# Substitutions in a nanobody modelled against a TIGR03067 domain

The starting design was a 121-residue nanobody that sat on its target, a TIGR03067 domain-containing protein from Opitutaceae, mainly through CDR3. All structures and outcomes here are computed predictions, untested by experiment.

Target sequence: MAAESVNDFEGDWSVVGGRLGGASIPLPETTLSICADAYVVTSETGRDTGKLVWGDADGPLTVDLIGTTGAHAGNTIKAIARVRGDVMQLCYTVDGSARPDGFDVASGTPVVTVRYRRVRANA

Starting nanobody: QVQLQESGGGLVQAGGSLRLSCTYSGQTFYIKIMGWFRQAPGKERETVATIRLDDGDAQYADAVKGRFTISRDNAKDTVYLEMNSLKPEDTAVYYCASMEITETGFILANWGQGTQVTVSS

The predicted pose of the binder on its target:
């Protein structure tokens, strides 16, 4: 169900790493916060905010990240996303053409994959 | 904004060679990766090769490994694609792209207008 999928993504997520076409890329330390249909990404030097539009999942769950403030403002990332335990993956094509078909990242493809780990409050 | 200018496309016989050039200018401080992409008629755009500007690390699509070489000249703000042993299947519009990584970790791409490469059998 779409509402249950959105609930799985709620909360704060710390970046673990990123790849472009199978090669590691240098990502800044960031936290992605998801609440309802909104996101905030923060780093030491930057902050982006935007909206999330979730799609129907007859395959990977789709999500648009629609930037409203920050360096991503005015841009839309058309992505697929999933959560497995404490790890979220977000995949998108750099040219904005089609969403990726899945989370397998082959060498020489124009796909960015970002992995996040859920941030939990200390006890 | 980043401006990209491709050159060097044309018509060549199979087995021949071409060298593409892409000069980038404008707000280039945040560019981390340059790349060559191609789109044949009726097909989706695909990655050909990418290069990291800071260390020259290059990645290639399987279809072009061993035949194509991407290189950079940071003094001229230019990247090149040396294409050898060309096949008719390499026929496409070739696009240069610049990719910056933002302070919050998103990738933003800028695209050139493209240059036609046609390989005759």
């Amino acid at each position: 169900m779409a509402a249950e999928s959105v609930n799985d993504f709620e909360g704060d997520w710390s970046v673990v790493g990123g790849r472009l076409g199978g090669a590691s890329i240098p990502l800044p330390e960031t936290t992605l916060s998801i609440c309802a249909d909104a996101y905030v990404v923060t780093s030491e030097t930057g902050r982006d905010t935007g909206k999330l539009v979730w799609g129907d999942a007859d395959g990977p769950l789709t999500v648009d990240l629609i930037g409203t403030t920050g360096a991503h403002a005015g841009n839309t990332i058309k992505a697929i996303a999933r959560v497995r335990g404490d790890v979220m993956q977000l995949c998108y094509t750099v040219d904005g053409s089609a969403r990726p078909d899945g989370f397998d990242v082959a060498s020489g493809t124009p796909v960015v994959t970002v992995r996040y780990r859920r941030v939990r409050a200390n006890a | 904004q980043v401006q990209l200018q491709e050159s060097g496309g044309g018509l060549v016989q199979a087995g021949g060679s071409l060298r593409l050039s892409c000069t980038y200018s404008g707000q280039t401080f945040y560019i981390k990766i340059m790349g060559w992409f191609r789109q044949a008629p009726g097909k989706e755009r695909e990655t050909v090769a990418t290069i990291r500007l800071d260390d020259g690390d290059a990645q290639y699509a399987d279809a072009v490994k061993g035949r194509f070489t991407i290189s950079r000249d940071n003094a001229k703000d230019t990247v090149y694609l040396e294409m050898n042993s060309l096949k008719p299947e390499d026929t496409a519009v070739y696009y240069c792209a610049s990719m910056e990584i933002t302070e919050t970790g998103f990738i933003l791409a800028n695209w050139g207008q493209g240059t036609q490469v046609t390989v005759s059998s």

Numbering is sequential along each chain and follows no antibody scheme. In the nanobody's CDR3, Thr104 hydrogen-bonded to target Asp48, Phe106 lay against target Val41, Asp48, Leu65, His72 and Ile77, and the backbones of Glu103 and Ile107 bonded to target Ser43 and Tyr92, respectively. Nanobody Ile33, in CDR1, met target Leu20, while the framework rested on target Asp95 and Gly108 to Pro110.

Each step made substitutions in the incumbent, the best nanobody so far, and was judged against it.

## Step 1

E103L/T104Y/L108Y, all in CDR3, ranked worse. Tyr104 reached target His72 but gave up threonine's hydrogen bond to target Asp48, and Leu103 left target Thr45. Tyr108 also settled against that histidine, and the pose shifted. The rings may have been too bulky for the original fit.

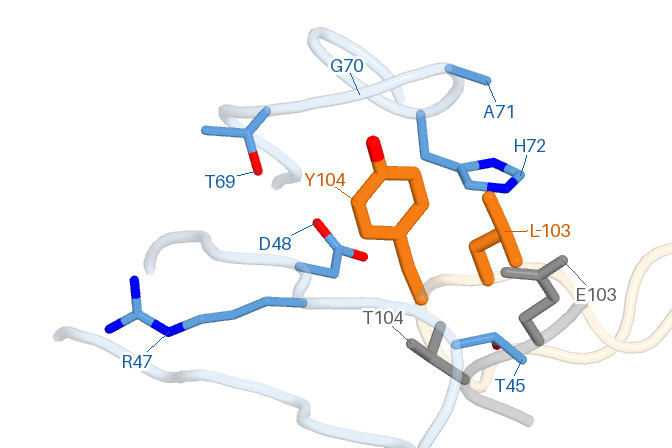
T104Y and E103L near target Thr45, Asp48 and His72, with old side chains gray, new ones orange and target residues blue. The close-ups each come from a single predicted structure, whose polar contacts are dashed; some don't hold up in repeat predictions, and the text doesn't count them.

## Step 2

E103R/G105S was predicted to diminish binding. Ser105 made new hydrogen bonds to target Thr30 and the Pro28 backbone, but Arg103 lost the backbone bond to target Ser43. The nanobody's Thr104 also slipped off target Gly46 and Arg47, so the gains seemed to come at the neighbours' expense.

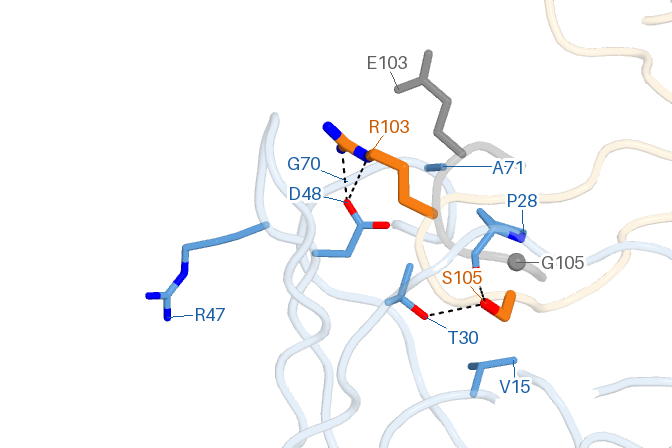
E103R and G105S near target Pro28, Thr30, Arg47 and Asp48.

## Step 3

F29G/D54S/D57T/E103R was inferior by the score. The CDR1 and CDR2 positions had no steady target contact before or after. Arg103 lay against target Asp48, a plausible charge partner, but again lost the bond to target Ser43, and nanobody Phe37, Ile101 and Ile107 each shed packing.

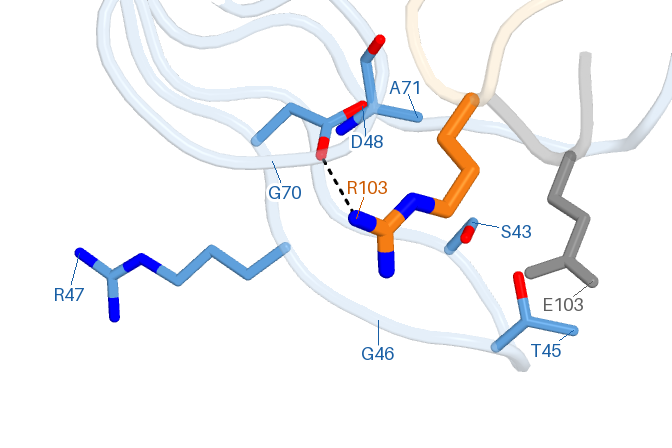
E103R near target Ser43, Thr45 and Asp48.

## Step 4

I33L/I101R/L108N ranked far worse. The model could no longer place the nanobody reliably, so the new contacts could not be read. Ile33 and Ile101 had covered target Leu20 and Pro26, respectively, and arginine's charge was probably a poor match for such a nonpolar surface.

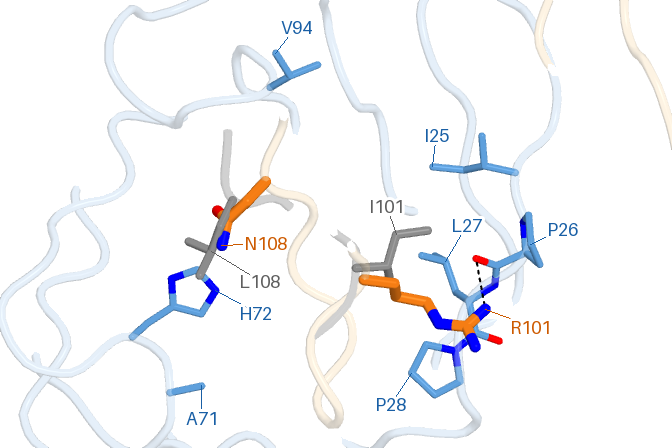
I101R and L108N with target Pro26, Leu27 and His72.

## Step 5

E103H/T104F was predicted to be harmful. His103 kept the backbone bond to target Ser43, but Phe104 had no hydroxyl to offer target Asp48. The nanobody's Phe106 also came away from target Val41 and Asp48, both touched by the new ring, which suggested crowding.

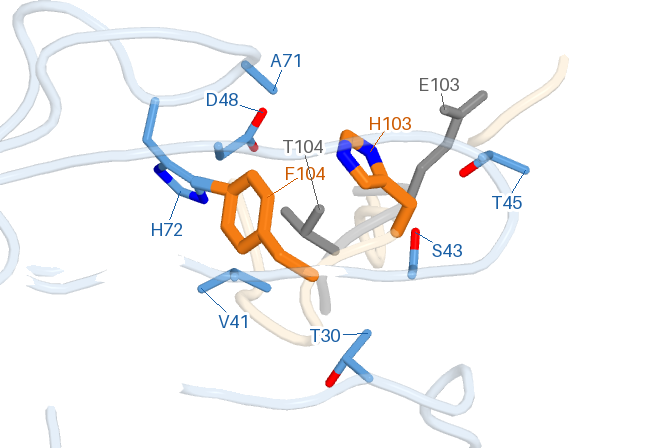
T104F and E103H near target Val41, Ser43, Asp48 and His72.

## Step 6

I33R/I101T/I107F was far inferior by the score, and its pose was too uncertain to interpret. The original isoleucines had all made hydrophobic contacts, Ile107 with target Tyr92, Val94 and Val112. Charge, polarity and bulk arrived together, so their effects could not be separated.

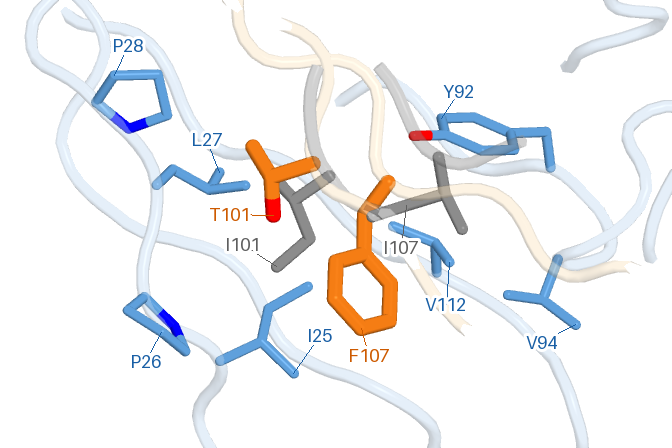
I107F and I101T with target Pro26, Tyr92, Val94 and Val112.

## Step 7

With I101N/I107R, the design ranked worse. Asn101 moved from target Pro26 to Pro28, while Arg107 only grazed target Tyr92 and Val94 and lost its backbone bond. The pose shifted, probably because polar groups suited these hydrophobic sites poorly.

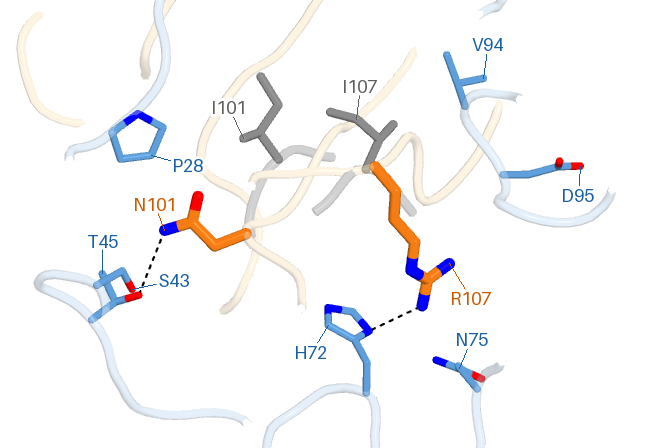
I107R and I101N with target Pro28, Val94 and Asp95.

## Step 8

Q59Y/A109G was predicted to boost binding and became the incumbent. In CDR2, glutamine had only brushed the target, whereas the Tyr59 ring lay on target Gly22 and Ala23. Gly109 formed a backbone-to-backbone hydrogen bond with target Val94, perhaps because losing the methyl allowed a closer approach. Nanobody Thr47 gained a similar bond to target Gly108. Either substitution could have driven the improvement.

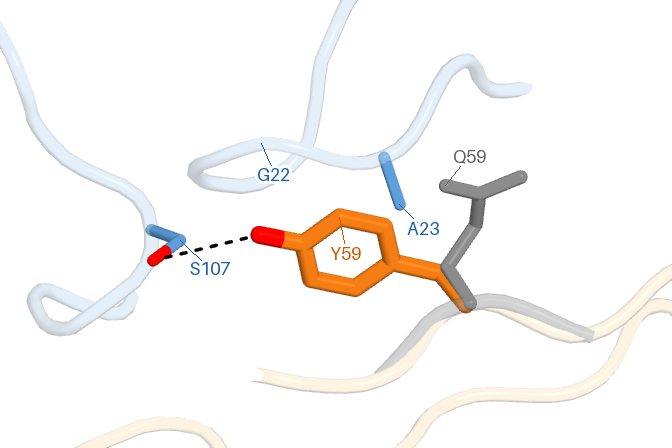
Q59Y near target Gly22, Ala23 and Ser107, with the old binder laid onto the new pose.

## Step 9

R52K/M99I/I107V was superior by the score and was carried forward. Val107 left target Ile25 and Leu27, kept Val112, and regained the packing and backbone bond to target Tyr92 seen at the start. Ile99 held target Leu20 and traded Ile25 for Val94, while Lys52 loosened from target Pro26. Compact, branched side chains may have seated CDR3 better.

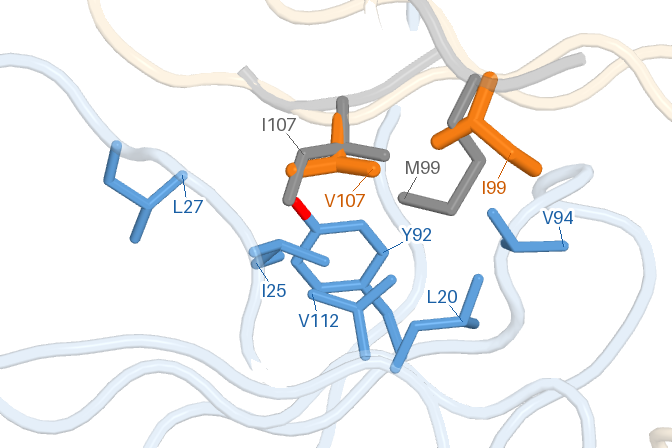
I107V and M99I among target Leu20, Tyr92, Val94 and Val112.

## Step 10

E100D/L108S was predicted to diminish binding. Position 100 had no lasting target contact with either side chain, and position 108 just skimmed target Val94 in both forms. The contacts did not explain the loss.

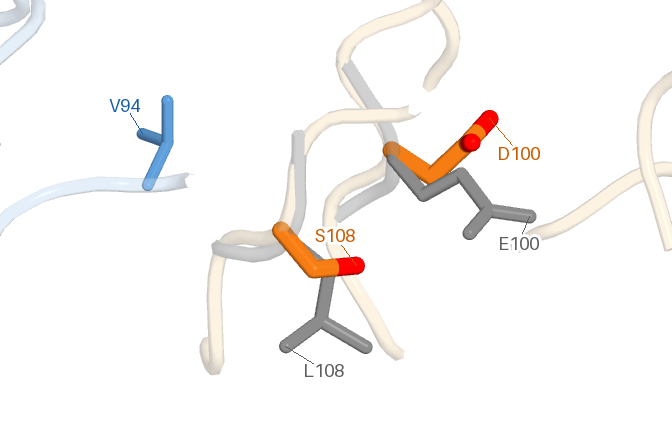
L108S and E100D with target Val94.

## Step 11

I99L/T104Y/F106L ranked far worse. Tyr104 packed broadly and bonded through its backbone to target Thr30, but again forfeited the hydrogen bond to target Asp48. Leu106 gained a backbone bond to target His72 yet lost Asp48, Leu65 and Ile77, apparently underfilling phenylalanine's site. Leu99 left target Val94, and nanobody Trp111 lost its bond to target Asp95.

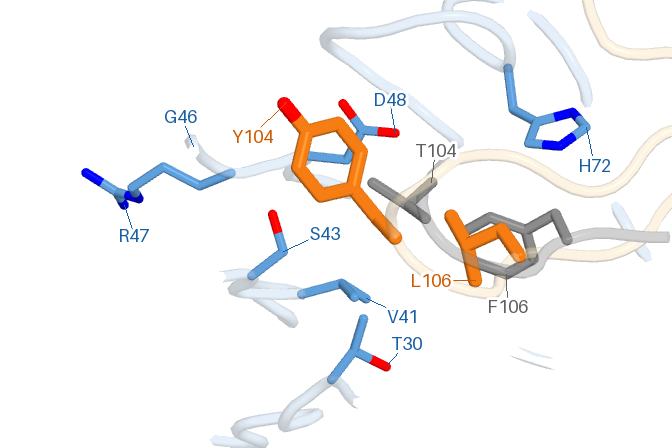
T104Y and F106L near target Thr30, Val41, Asp48 and His72.

## Step 12

Y59R/F106M/G109Y was predicted to be very harmful. Arg59 abandoned target Gly22 and Ala23, and flexible Met106 retained only target His72. Tyr109 touched target Val94 without glycine's backbone bond, so both replacements from step 8 lost the contacts that had distinguished them from the start, apart from this packing.

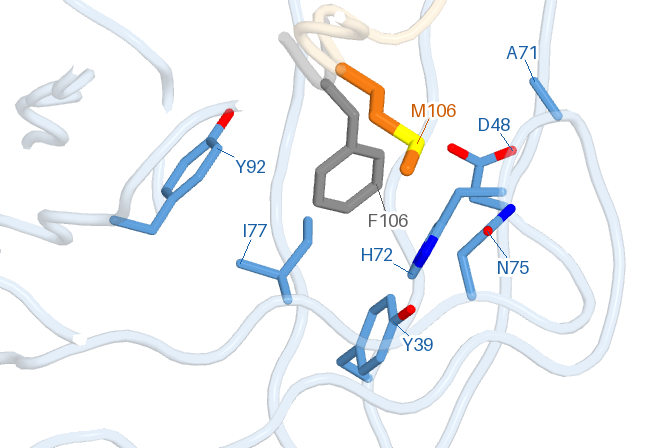
F106M near target Tyr39, His72 and Ile77.

## Step 13

E103R/G105S, now on the newer incumbent, was far inferior by the score. This time Arg103 kept the bond to target Ser43, and Ser105 again bonded to target Pro28 and Thr30. Nanobody Ile33 left target Pro26, but the contacts hardly accounted for so large a drop. Burying a hydroxyl can cost as much as its new bonds repay.

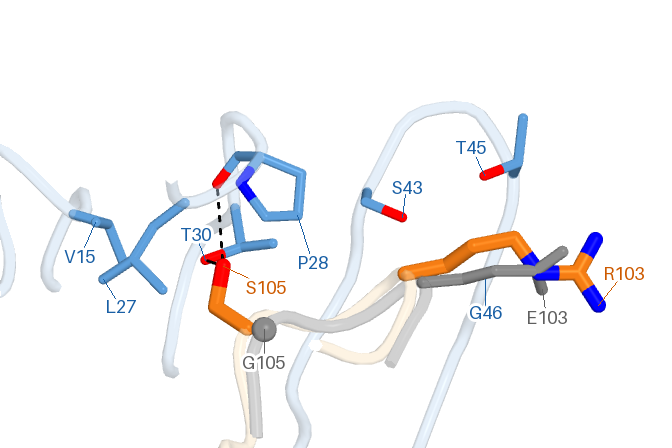
G105S and E103R near target Pro28, Thr30, Ser43 and Thr45.

## Step 14

I33W/T102V/F106I/L108V ranked far worse. Ile106 kept only target Asp48 and His72, and the larger Trp33 held target Pro26 but lost Ile25. Both valines preserved their predecessors' contacts, which pointed tentatively to poor shape matching at nanobody positions 33 and 106.

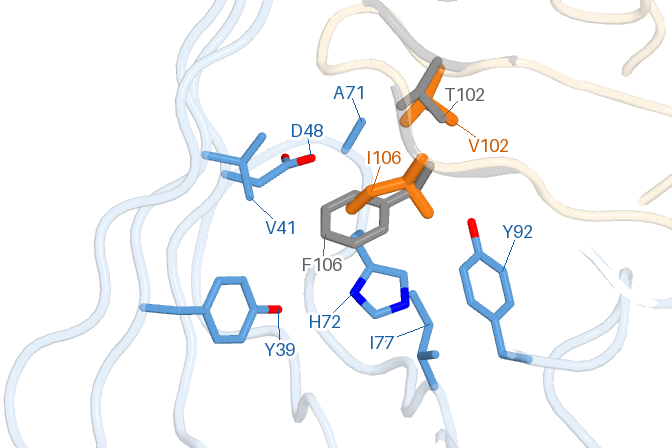
F106I and T102V near target Asp48, Ala71, His72 and Ile77.

## Step 15

K52T/T102S/G105A/F106H was predicted to be helpful and became the incumbent. Ala105 set a methyl against target Leu27 and Pro28, nonpolar neighbours that glycine had scarcely reached. Thr52 made no steady contact, Ser102 left target Ala71, and His106 kept only target Ile77. The alanine was a plausible contributor, and histidine at least preserved a flat ring, but the contacts explained the gain only in part.

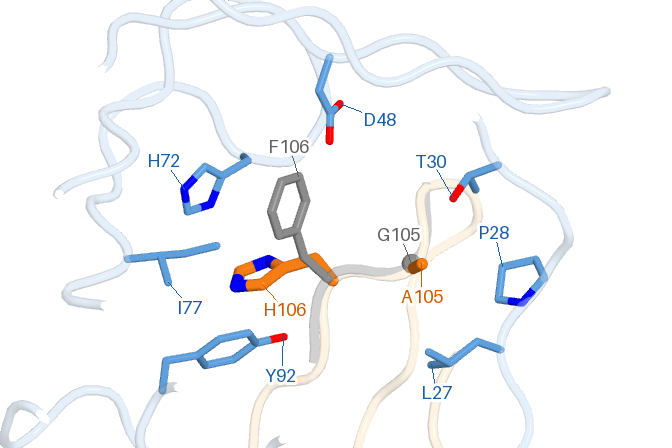
F106H and G105A near target Leu27, Pro28, His72 and Ile77.

## Step 16

Y59G/L108F was predicted to diminish binding sharply. Gly59 left target Gly22 and Ala23 uncovered, and nanobody Ile101 came off target Pro26. Phe108 reached target His72, evidently without compensating. As in step 12, the result was consistent with a useful role for the tyrosine ring.

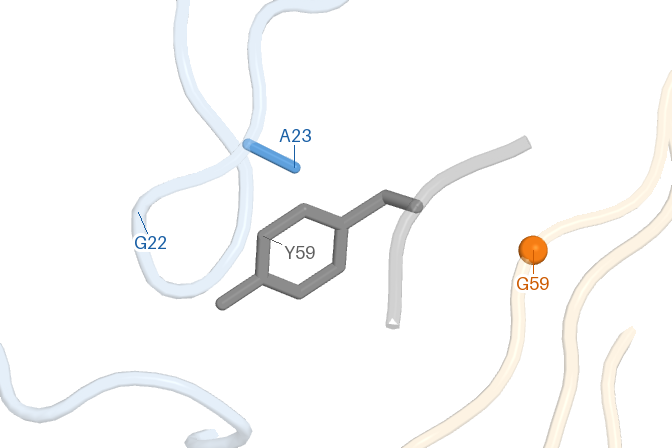
Y59G beside target Gly22 and Ala23.

## Step 17

I33V/I101M ranked far worse. Val33 kept target Ile25 and Pro26, but Met101 slid from target Pro26 toward Pro28. Nanobody Thr104 and Ala105 also lost packing, suggesting that the unbranched side chain had disturbed the CDR3 loop.

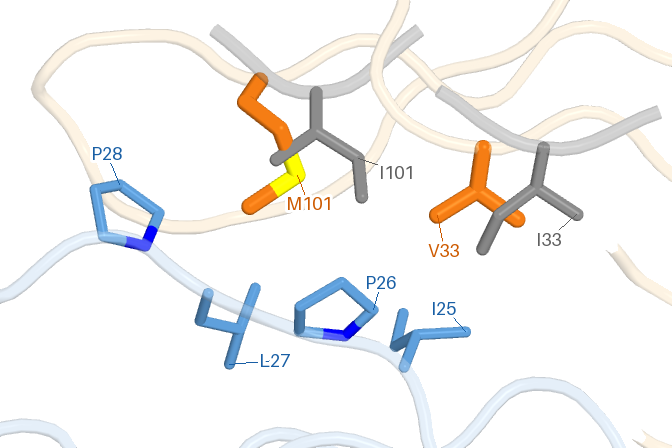
I101M and I33V along target Ile25, Pro26, Leu27 and Pro28.

## What the predictions favor

The best design came from step 15 and carried R52T/Q59Y/M99I/T102S/G105A/F106H/I107V/A109G. It ranked far better than the start, with a confidently modelled interface.

Final nanobody: QVQLQESGGGLVQAGGSLRLSCTYSGQTFYIKIMGWFRQAPGKERETVATITLDDGDAYYADAVKGRFTISRDNAKDTVYLEMNSLKPEDTAVYYCASIEISETAHVLGNWGQGTQVTVSS

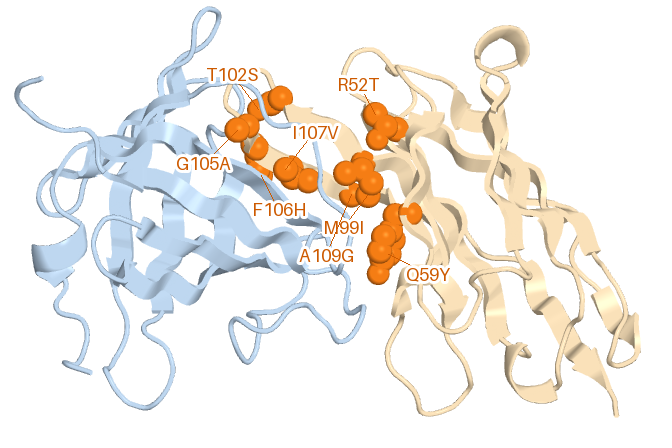
The final complex, with the target pale blue, the binder pale orange and side chains that differ from the start as orange spheres.

Because substitutions always came in groups, each positional preference is an inference. The predictions favor compact hydrophobic side chains over the target's Leu20 and Ile25 to Pro28: isoleucine at nanobody positions 33, 99 and 101, alanine at 105 and valine at 107, whose backbone also bonds to target Tyr92.

Elsewhere they favor nanobody Thr104 donating a hydrogen bond to target Asp48, Tyr59 covering target Gly22 and Ala23, Gly109 pairing with the target's Val94 backbone, and a flat ring at 106 beside target Ile77. Framework Phe37, Thr47 and Trp111 complete the interface around target Asp95, Gly108 and Pro110.

In the nanobody, the predictions argue against aromatics at 104, non-aromatic replacements at 106, and charged or polar groups at 33, 101 and 107. Every design that replaced Ile33, Ile101, Glu103 or Leu108 ranked worse, and extra hydrogen bonds alone were no reliable sign of better predicted binding.